Designing a nanobody against sirohydrochlorin cobaltochelatase

This site on sirohydrochlorin cobaltochelatase from Gammaproteobacteria poses a problem of mixed chemistry. Acidic, basic and nonpolar side chains lie close together across helices, strands and loops. A binder must fit that uneven surface while making up for the water it strips from polar groups.

Target sequence: MSNSLLLVAHGSRRESSNDEVRHVAMQLQQQLNKPDIEVYCAFLELASPSIAEGLKHCIETGTQQVTVLPYFLSAGRHVSTDIPAIIKEVQALYPDVDIQIIPHLGAATAIPEVLAQLTIKRINASLSSTQKPENIC

Starting nanobody sequence: QVQLQESGGGLVQAGGSLRLSCAASGTLTKYDQIGWYRQAPGKQREWVAGIFRSGSTYYADFVKGRFTISRDNAKNTVFLQMNSLKPEDTAVYYCNRGLLPWGVRRDPWGKGTQVTVSS

The predicted pose of the binder on its target:
């Protein structure tokens, strides 16, 4: 009864950017706090593992279900076409494993709230700085 | 195969400093994150800090500004410099690999290194 979550990102020649995604995957594993869910990451381009390799690895661990989470802010060609096509190809090779894709990060209803909070935090920091008087004894 | 060994713990007064070492044998991939974790008696093990081979570093919120993780690639060793230590930092500290590109390989936890911070 194991389940795999595959966090997928675009990939970058800049390895520090790929490391950022790998760290997010580790934090997601901790946040889920579910022993039956193993979190992996993979990349569409420019970094290893590829999405197909990541999917096959999840399946080879004996998982019954793989959930693909696109770490993308918008539903461009990659989210709408490229990732689903890769999933379809791997699904055909492993018809007994359930591979599903869920909405990409940018589709989450919480994203506008996160953006607003980031903006308000900056504005509040700026106001606090301009209203703070010089040290007075 | 990669083996990790912790060292550098000890007894220190509050406000003091310690430097932990995590010596790795074998080959680390460019995707491996080496992390420090800690476990206080009766509590769950918690992540403290991590570093990738690229030099990218990440920290848990509770240690921000007090601890620094670093890596000596020539010696294949990861360090945790712990400054401004508090009694709440008392725990056994472990190093281990983080997320692997080919799935979670559960490396055995080592014996760890005891850090004790007295008031």
């Amino acid at each position: 009864m194991s389940n795999s979550l595959l966090l997928v990102a675009h990939g970058s020649r800049r390895e520090s950017s790929n490391d950022e995604v790998r760290h997010v995957a580790m934090q997601l594993q901790q946040q889920l706090n579910k022993p039956d869910i193993e979190v992996y990451c993979a990349f569409l381009e420019l970094a290893s593992p590829s999405i197909a390799e990541g999917l096959k690895h999840c399946i080879e661990t004996g998982t019954q279900q793989v959930t693909v989470l696109p770490y993308f802010l918008s539903a461009g060609r990659h989210v709408s076409t490229d990732i689903p096509a890769i999933i379809k190809e791997v699904q055909a090779l492993y018809p007994d494993v359930d591979i599903q894709i869920i909405p990409h990060l940018g589709a989450a209803t919480a994203i506008p709230e996160v953006l607003a909070q980031l903006t308000i935090k900056r504005i509040n920091a700026s106001l606090s700085s301009t209203q703070k008087p010089e040290n007075i004894c | 195969q990669v083996q990790l060994q912790e060292s550098g713990g000890g007894l220190v007064q509050a406000g003091g400093s310690l430097r932990l070492s995590c010596a790795a044998s074998g080959t680390l991939t460019k995707y491996d994150q080496i992390g420090w974790y800690r476990q206080a008696p009766g509590k769950q093990r918690e992540w403290v800090a991590g570093i990738f081979r690229s030099g990218s570093t990440y920290y848990a919120d509770f240690v921000k500004g007090r601890f620094t993780i670093s890596r000596d690639n020539a010696k294949n060793t990861v360090f945790l410099q712990m400054n401004s230590l508090k009694p709440e930092d008392t725990a056994v500290y472990y190093c281990n690999r983080g997320l692997l590109p080919w799935g979670v390989r559960r490396d055995p936890w080592g014996k760890g290194t005891q850090v004790t911070v007295s008031s």

All structures here are computed, and so is every gain or loss in binding, with no measurement to confirm them. Numbering runs sequentially along each chain rather than by an antibody scheme. Each trial edits the current lead, the best design so far, and is compared with it.

Trial 1. What does F52L in CDR2 do?

Result: The variant is predicted to bind far more weakly. Binder F52 rests against the target's helical residues D19, R22 and H23, whereas the leucine variant has no reliable pose. A broad, flat ring probably covers these side chains better than a smaller, branched group.

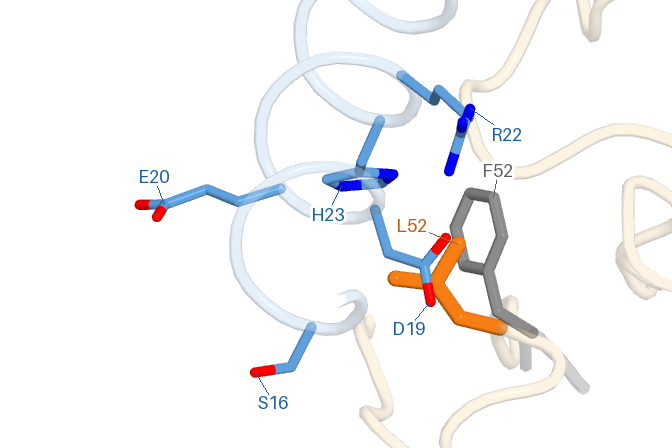
F52L, overlaid on the earlier pose near target D19, R22 and H23, with the old side chain gray, the new one orange and target residues blue. Dashes in these pictures mark polar contacts in a single prediction; a bond that most other predictions lack is treated as absent in the text.

Trial 2. How does Q33L in CDR1 fare?

Result: Predicted affinity falls. Binder Q33 only grazes target H23 and M26, and with leucine the binding geometry becomes uncertain. Leucine might suit methionine, but it cannot hydrogen-bond to the neighboring histidine, which may be the cost.

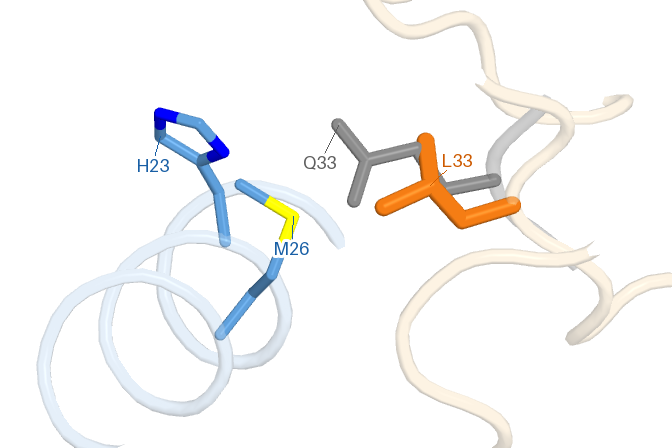
Q33L beside target H23 and M26.

Trial 3. What happens with F52D?

Result: This edit is expected to reduce affinity sharply, and no dependable pose emerges. Aspartate could in principle pair with target R22, but it gives up the ring's surface and puts negative charge near target D19. As with leucine, losing the ring is a likely cause.

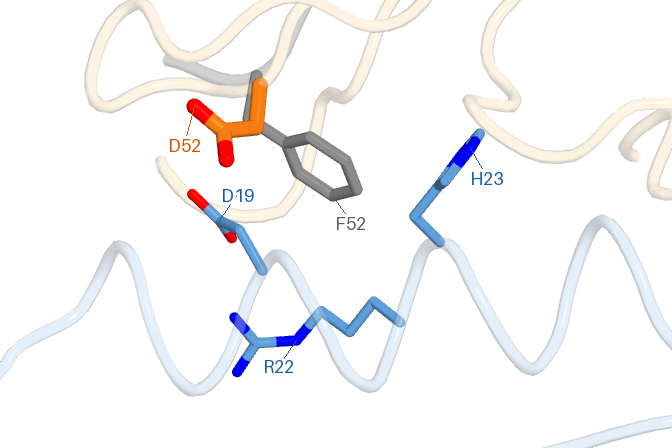
F52D, overlaid on the earlier pose near target D19, R22 and H23.

Trial 4. What is the effect of S54H in CDR2?

Result: The variant is predicted to bind worse. Binder S54 hydrogen-bonds to target D19, while the histidine variant cannot be placed with confidence. Histidine can also donate a hydrogen bond, but its ring may not fit where the short hydroxyl does.

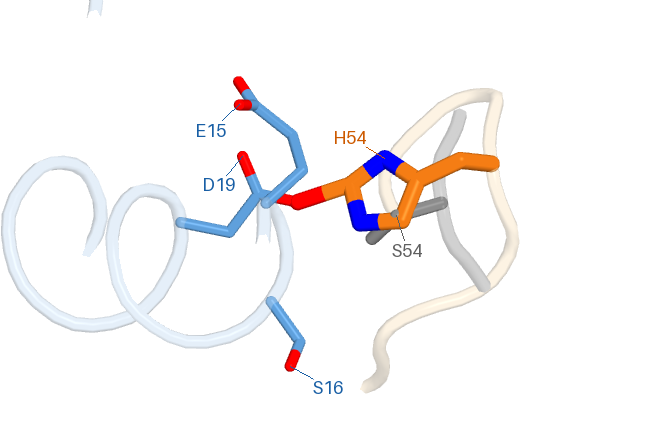
S54H near target E15, S16 and D19.

Trial 5. How does Y58T+P101M+V104R compare?

Result: The combination is predicted to destabilize the complex greatly, leaving its pose unresolved. In CDR2, binder Y58 lies against target H23 and hydrogen-bonds to the backbone of target E20, a reach threonine probably lacks. Binder P101 and V104, in CDR3, make only glancing contacts. No single edit can be blamed.

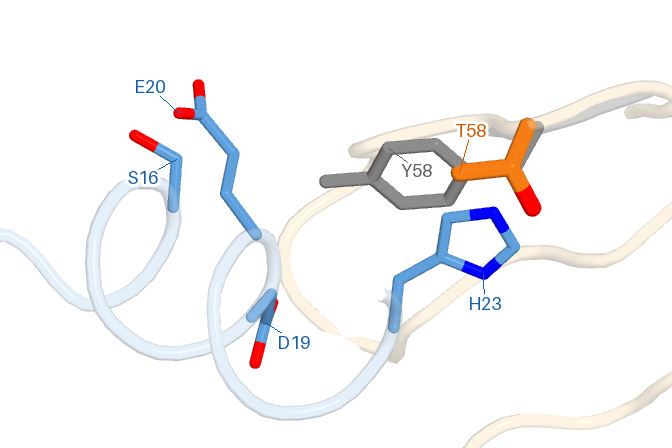
Y58T near target D19, E20 and H23.

Trial 6. What does Y58R do alone?

Result: Predicted affinity falls steeply, with no trustworthy pose. Arginine might seem suited to acidic target E20, but tyrosine's hydrogen bond goes to that residue's backbone. A rigid ring that holds a hydroxyl in place while covering target H23 appears hard to replace.

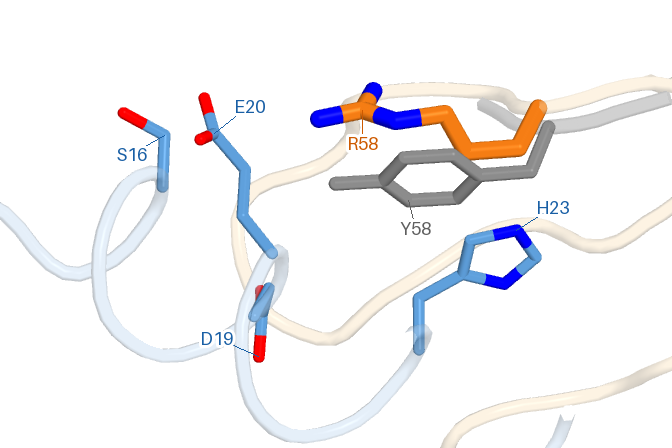
Y58R near target D19, E20 and H23.

Trial 7. What comes of T57I+P101K+V104A?

Result: The variant is predicted to bind more tightly and becomes the current lead. Binder V104 only brushes the target, but A104 nestles against target Q29 and forms a backbone-to-backbone hydrogen bond with target V39. A smaller side chain plausibly lets CDR3 approach that strand.

Binder position 57 has no lasting contact before or after, and K101, like the proline, only skims target P49. Elsewhere, binder S56 gains contact and a hydrogen bond with target D19, while binder Y31 loses its hydrogen bond to target S48. The credit belongs to the edits as a group.

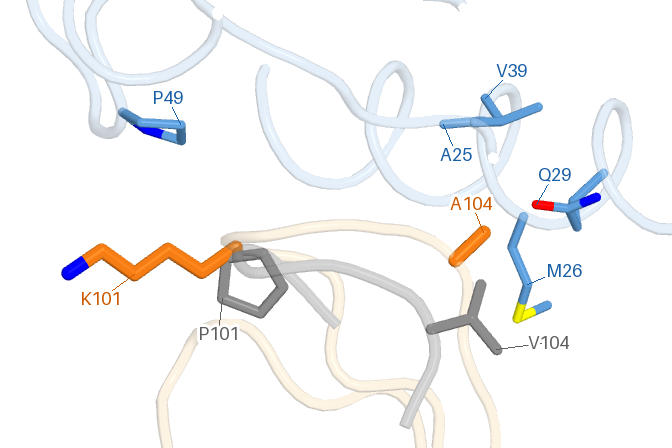
V104A and P101K near target Q29, V39 and P49, with the old binder overlaid on the new pose.

Trial 8. How does K30Y+G103Y+R106N fare?

Result: It is predicted to bind much worse, and its placement is uncertain. Binder K30 in CDR1 lightly touches target E15 and D19, binder G103 skims target V39 and Y40, and binder R106 grazes target Q30. Crowding at the former glycine or lost positive charge could matter, but these slight contacts do not settle the cause.

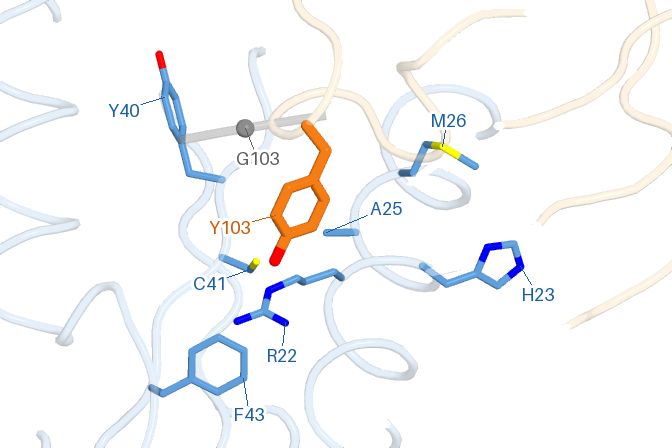
G103Y, overlaid on the earlier pose near target M26, Y40 and C41.

Trial 9. What does G98V in CDR3 change?

Result: The edit is expected to enhance affinity and joins the current lead. Binder G98 has no persistent target contact, whereas valine settles against target M26, a natural nonpolar partner. Binder Y37 also gains a hydrogen bond to target Q30, and binder R105 a salt bridge to target E38, so some benefit may be indirect.

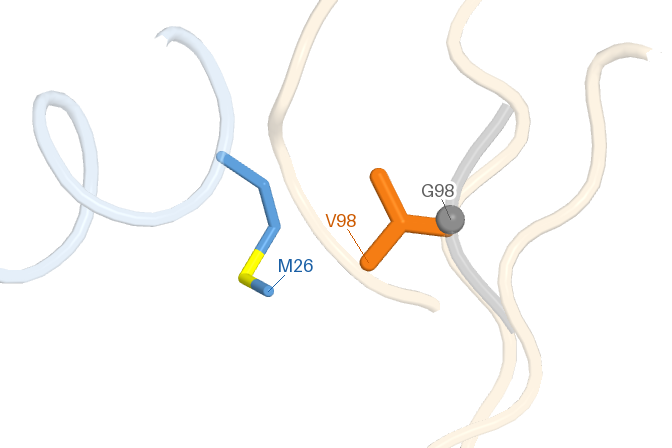
G98V beside target M26.

Trial 10. What follows from F52Y+W102H+R106F?

Result: Predicted affinity drops markedly. Binder Y52 keeps phenylalanine's contacts and adds a hydrogen bond to target H23, but binder Q33 loses its own bond to that histidine. Binder W102 spans target P49 and H57, with a backbone hydrogen bond to the latter; the smaller H102 keeps only the packing against H57. Binder F106 loses arginine's faint touch on target Q30. A new hydrogen bond does not guarantee a net gain, though the edits' effects cannot be separated.

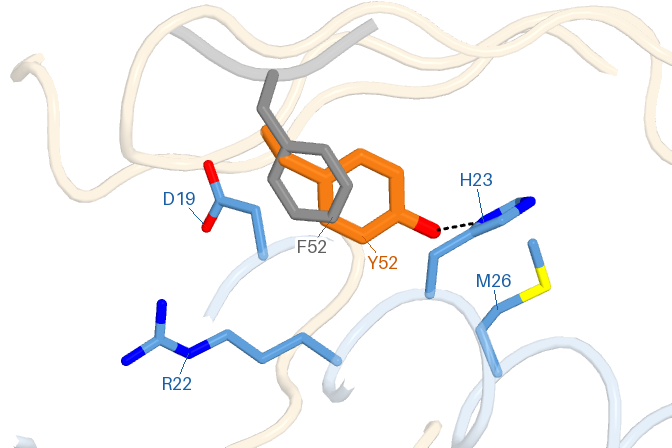
F52Y near target D19, R22 and H23.

Trial 11. How does L100I+K101Y+G103L in CDR3 compare?

Result: The variant is predicted to bind far more weakly. Binder L100 contacts target R22 and M26, but isoleucine retains only R22. Binder Y101 leans more fully on target P49, while position 103 trades light contact with the target's E38 to Y40 strand for a brush with H57. The pose shifts, and binder Q33 and Y37 lose their hydrogen bonds, suggesting that the reshaped loop fits poorly.

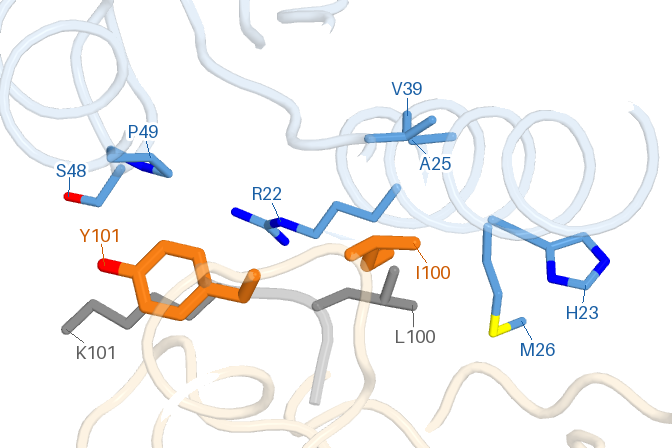
L100I and K101Y near target R22, M26 and P49.

Trial 12. What is the effect of A104L?

Result: This edit is predicted to destabilize the complex substantially. Binder A104 sits against target A25, Q29 and V39. Leucine instead meets target M26 and Q29, and the backbone hydrogen bond with target V39 disappears. Binder V98 also loses its contact with target M26. The extra bulk probably holds the loop away from the strand.

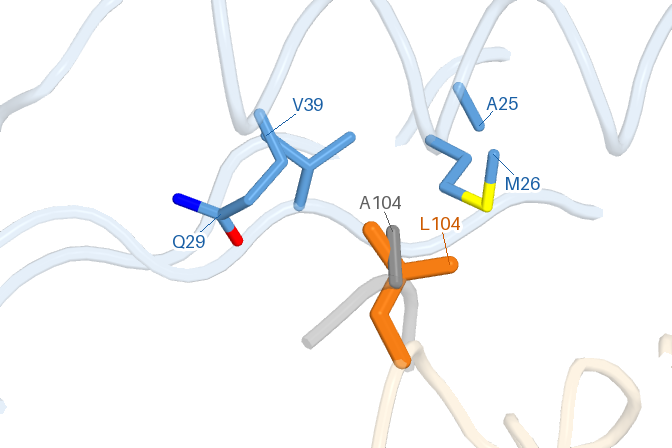
A104L among target A25, M26, Q29 and V39.

Trial 13. What happens with S54E+Y58L+R105M?

Result: The combination is expected to reduce affinity greatly, and no convincing pose is found. Binder R105 forms a salt bridge with target E38 and hydrogen-bonds to the backbone of target P35 and I37, roles methionine cannot fill. Binder E54 brings like charge toward target D19, and binder L58 lacks tyrosine's hydroxyl. Any of these could contribute.

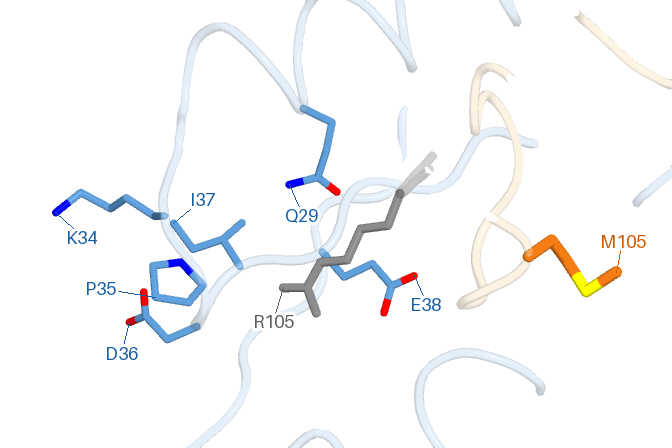
R105M, overlaid on the earlier pose near target P35, I37 and E38.

Trial 14. What does S54R do?

Result: The variant is predicted to bind far worse. Although arginine complements the charge of target D19, serine's hydrogen bond gives way to an uncertain pose. Together with the histidine outcome, this suggests that small size matters more here than opposite charge.

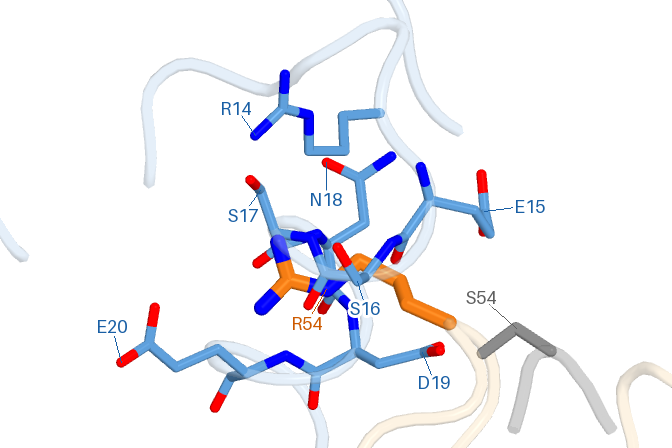
S54R, overlaid on the earlier pose near target E15, S16 and D19.

Trial 15. How does L99D in CDR3 fare?

Result: Predicted affinity rises, and the edit is carried forward. Binder L99 contacts target A25 in the starting design, but has no consistent partner in the current lead. Neither does aspartate, so the contacts do not explain the gain.

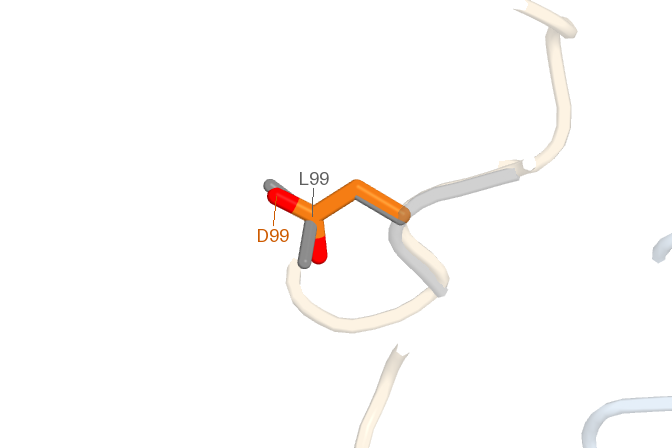
L99D, with no target residue close enough to draw.

Trial 16. What comes of R106P in CDR3?

Result: The edit is predicted to stabilize the complex and enters the current lead. Binder R106 pairs with target E38 in the starting design, but by now has no stable contact, and proline makes none. Neighboring R105 switches a backbone partner from target P35 to K34. Binder W102 loses its hydrogen bond to target H57, and binder A104 its contact with target A25. Proline may help by stiffening the loop, though that is an inference.

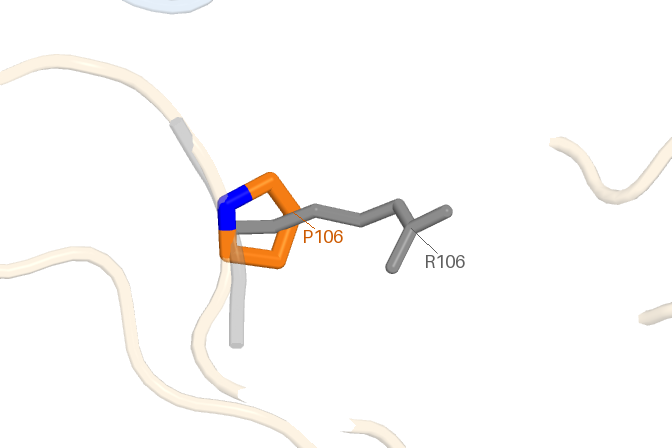
R106P, with no target residue close enough to draw.

Trial 17. How does Y58W+L100F+R105K compare?

Result: The variant is predicted to bind more weakly. Binder W58 lies against target D19, E20 and H23 but lacks tyrosine's hydrogen bond. Binder F100 keeps leucine's partners, target R22 and M26. Binder K105 preserves the salt bridge to target E38 but loses arginine's bonds to the backbone of target K34 and I37. These similar side chains may fall short on hydrogen bonding, though none is tested alone.

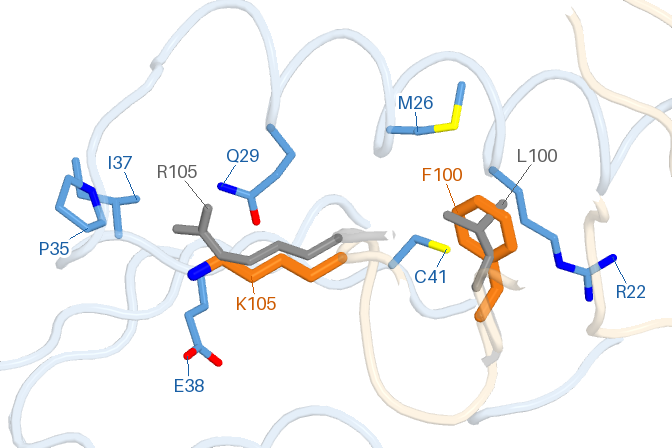
R105K and L100F near target R22, M26, I37 and E38.

Trial 18. What does A104V do?

Result: Predicted affinity falls. Valine adds contact with target A25 and M26, yet, like leucine, loses the backbone hydrogen bond with target V39. Binder R105 also loses its bonds to the target backbone, although binder W102 regains its bond to target H57. This isolated reversal supports a preference for alanine.

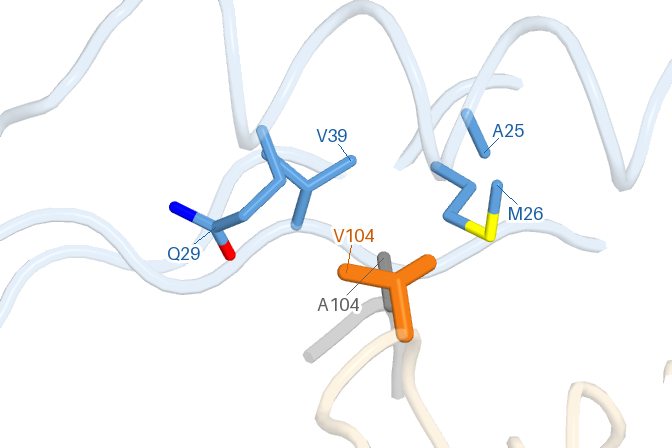
A104V among target A25, M26, Q29 and V39.

The best design overall is the lead from trial 16, carrying T57I+G98V+L99D+P101K+V104A+R106P. It is predicted to bind far more tightly than the starting nanobody, with a confidently modelled interface.

Final nanobody sequence: QVQLQESGGGLVQAGGSLRLSCAASGTLTKYDQIGWYRQAPGKQREWVAGIFRSGSIYYADFVKGRFTISRDNAKNTVFLQMNSLKPEDTAVYYCNRVDLKWGARPDPWGKGTQVTVSS

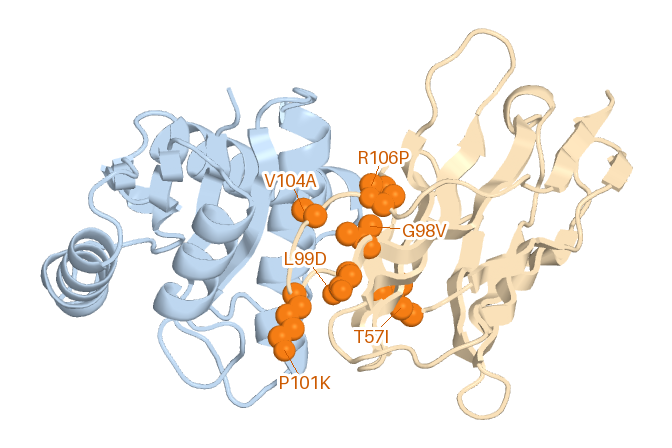
The whole final complex, with the target pale blue, the binder pale orange and side chains that differ from the start shown as orange spheres.

Along the target's helix, the predictions favor flat rings and well-placed polar groups. Binder F52 covers target D19 and R22, and binder Y58 covers target H23 while bonding to the E20 backbone. Small hydroxyl side chains at binder 54 and 56 serve target D19, binder Q33 bonds to target H23, and binder K30 pairs with target E15. Target M26 takes nonpolar contact from binder V98, L100 and framework W47. Further out, binder Y31 meets target R22 and S48, and binder W102 spans target P49 and H57.

At the target's strand, the predictions favor a small residue at binder 104, permitting the backbone bond with target V39, and arginine at binder 105, reaching target E38 and the nearby backbone. Away from direct contact, they favor aspartate at binder 99 and proline at 106. They argue against losing the ring at binder 52 or 58, putting leucine at 33, or adding bulk at 54 or 104, even when the replacement offers a complementary charge or more nonpolar surface.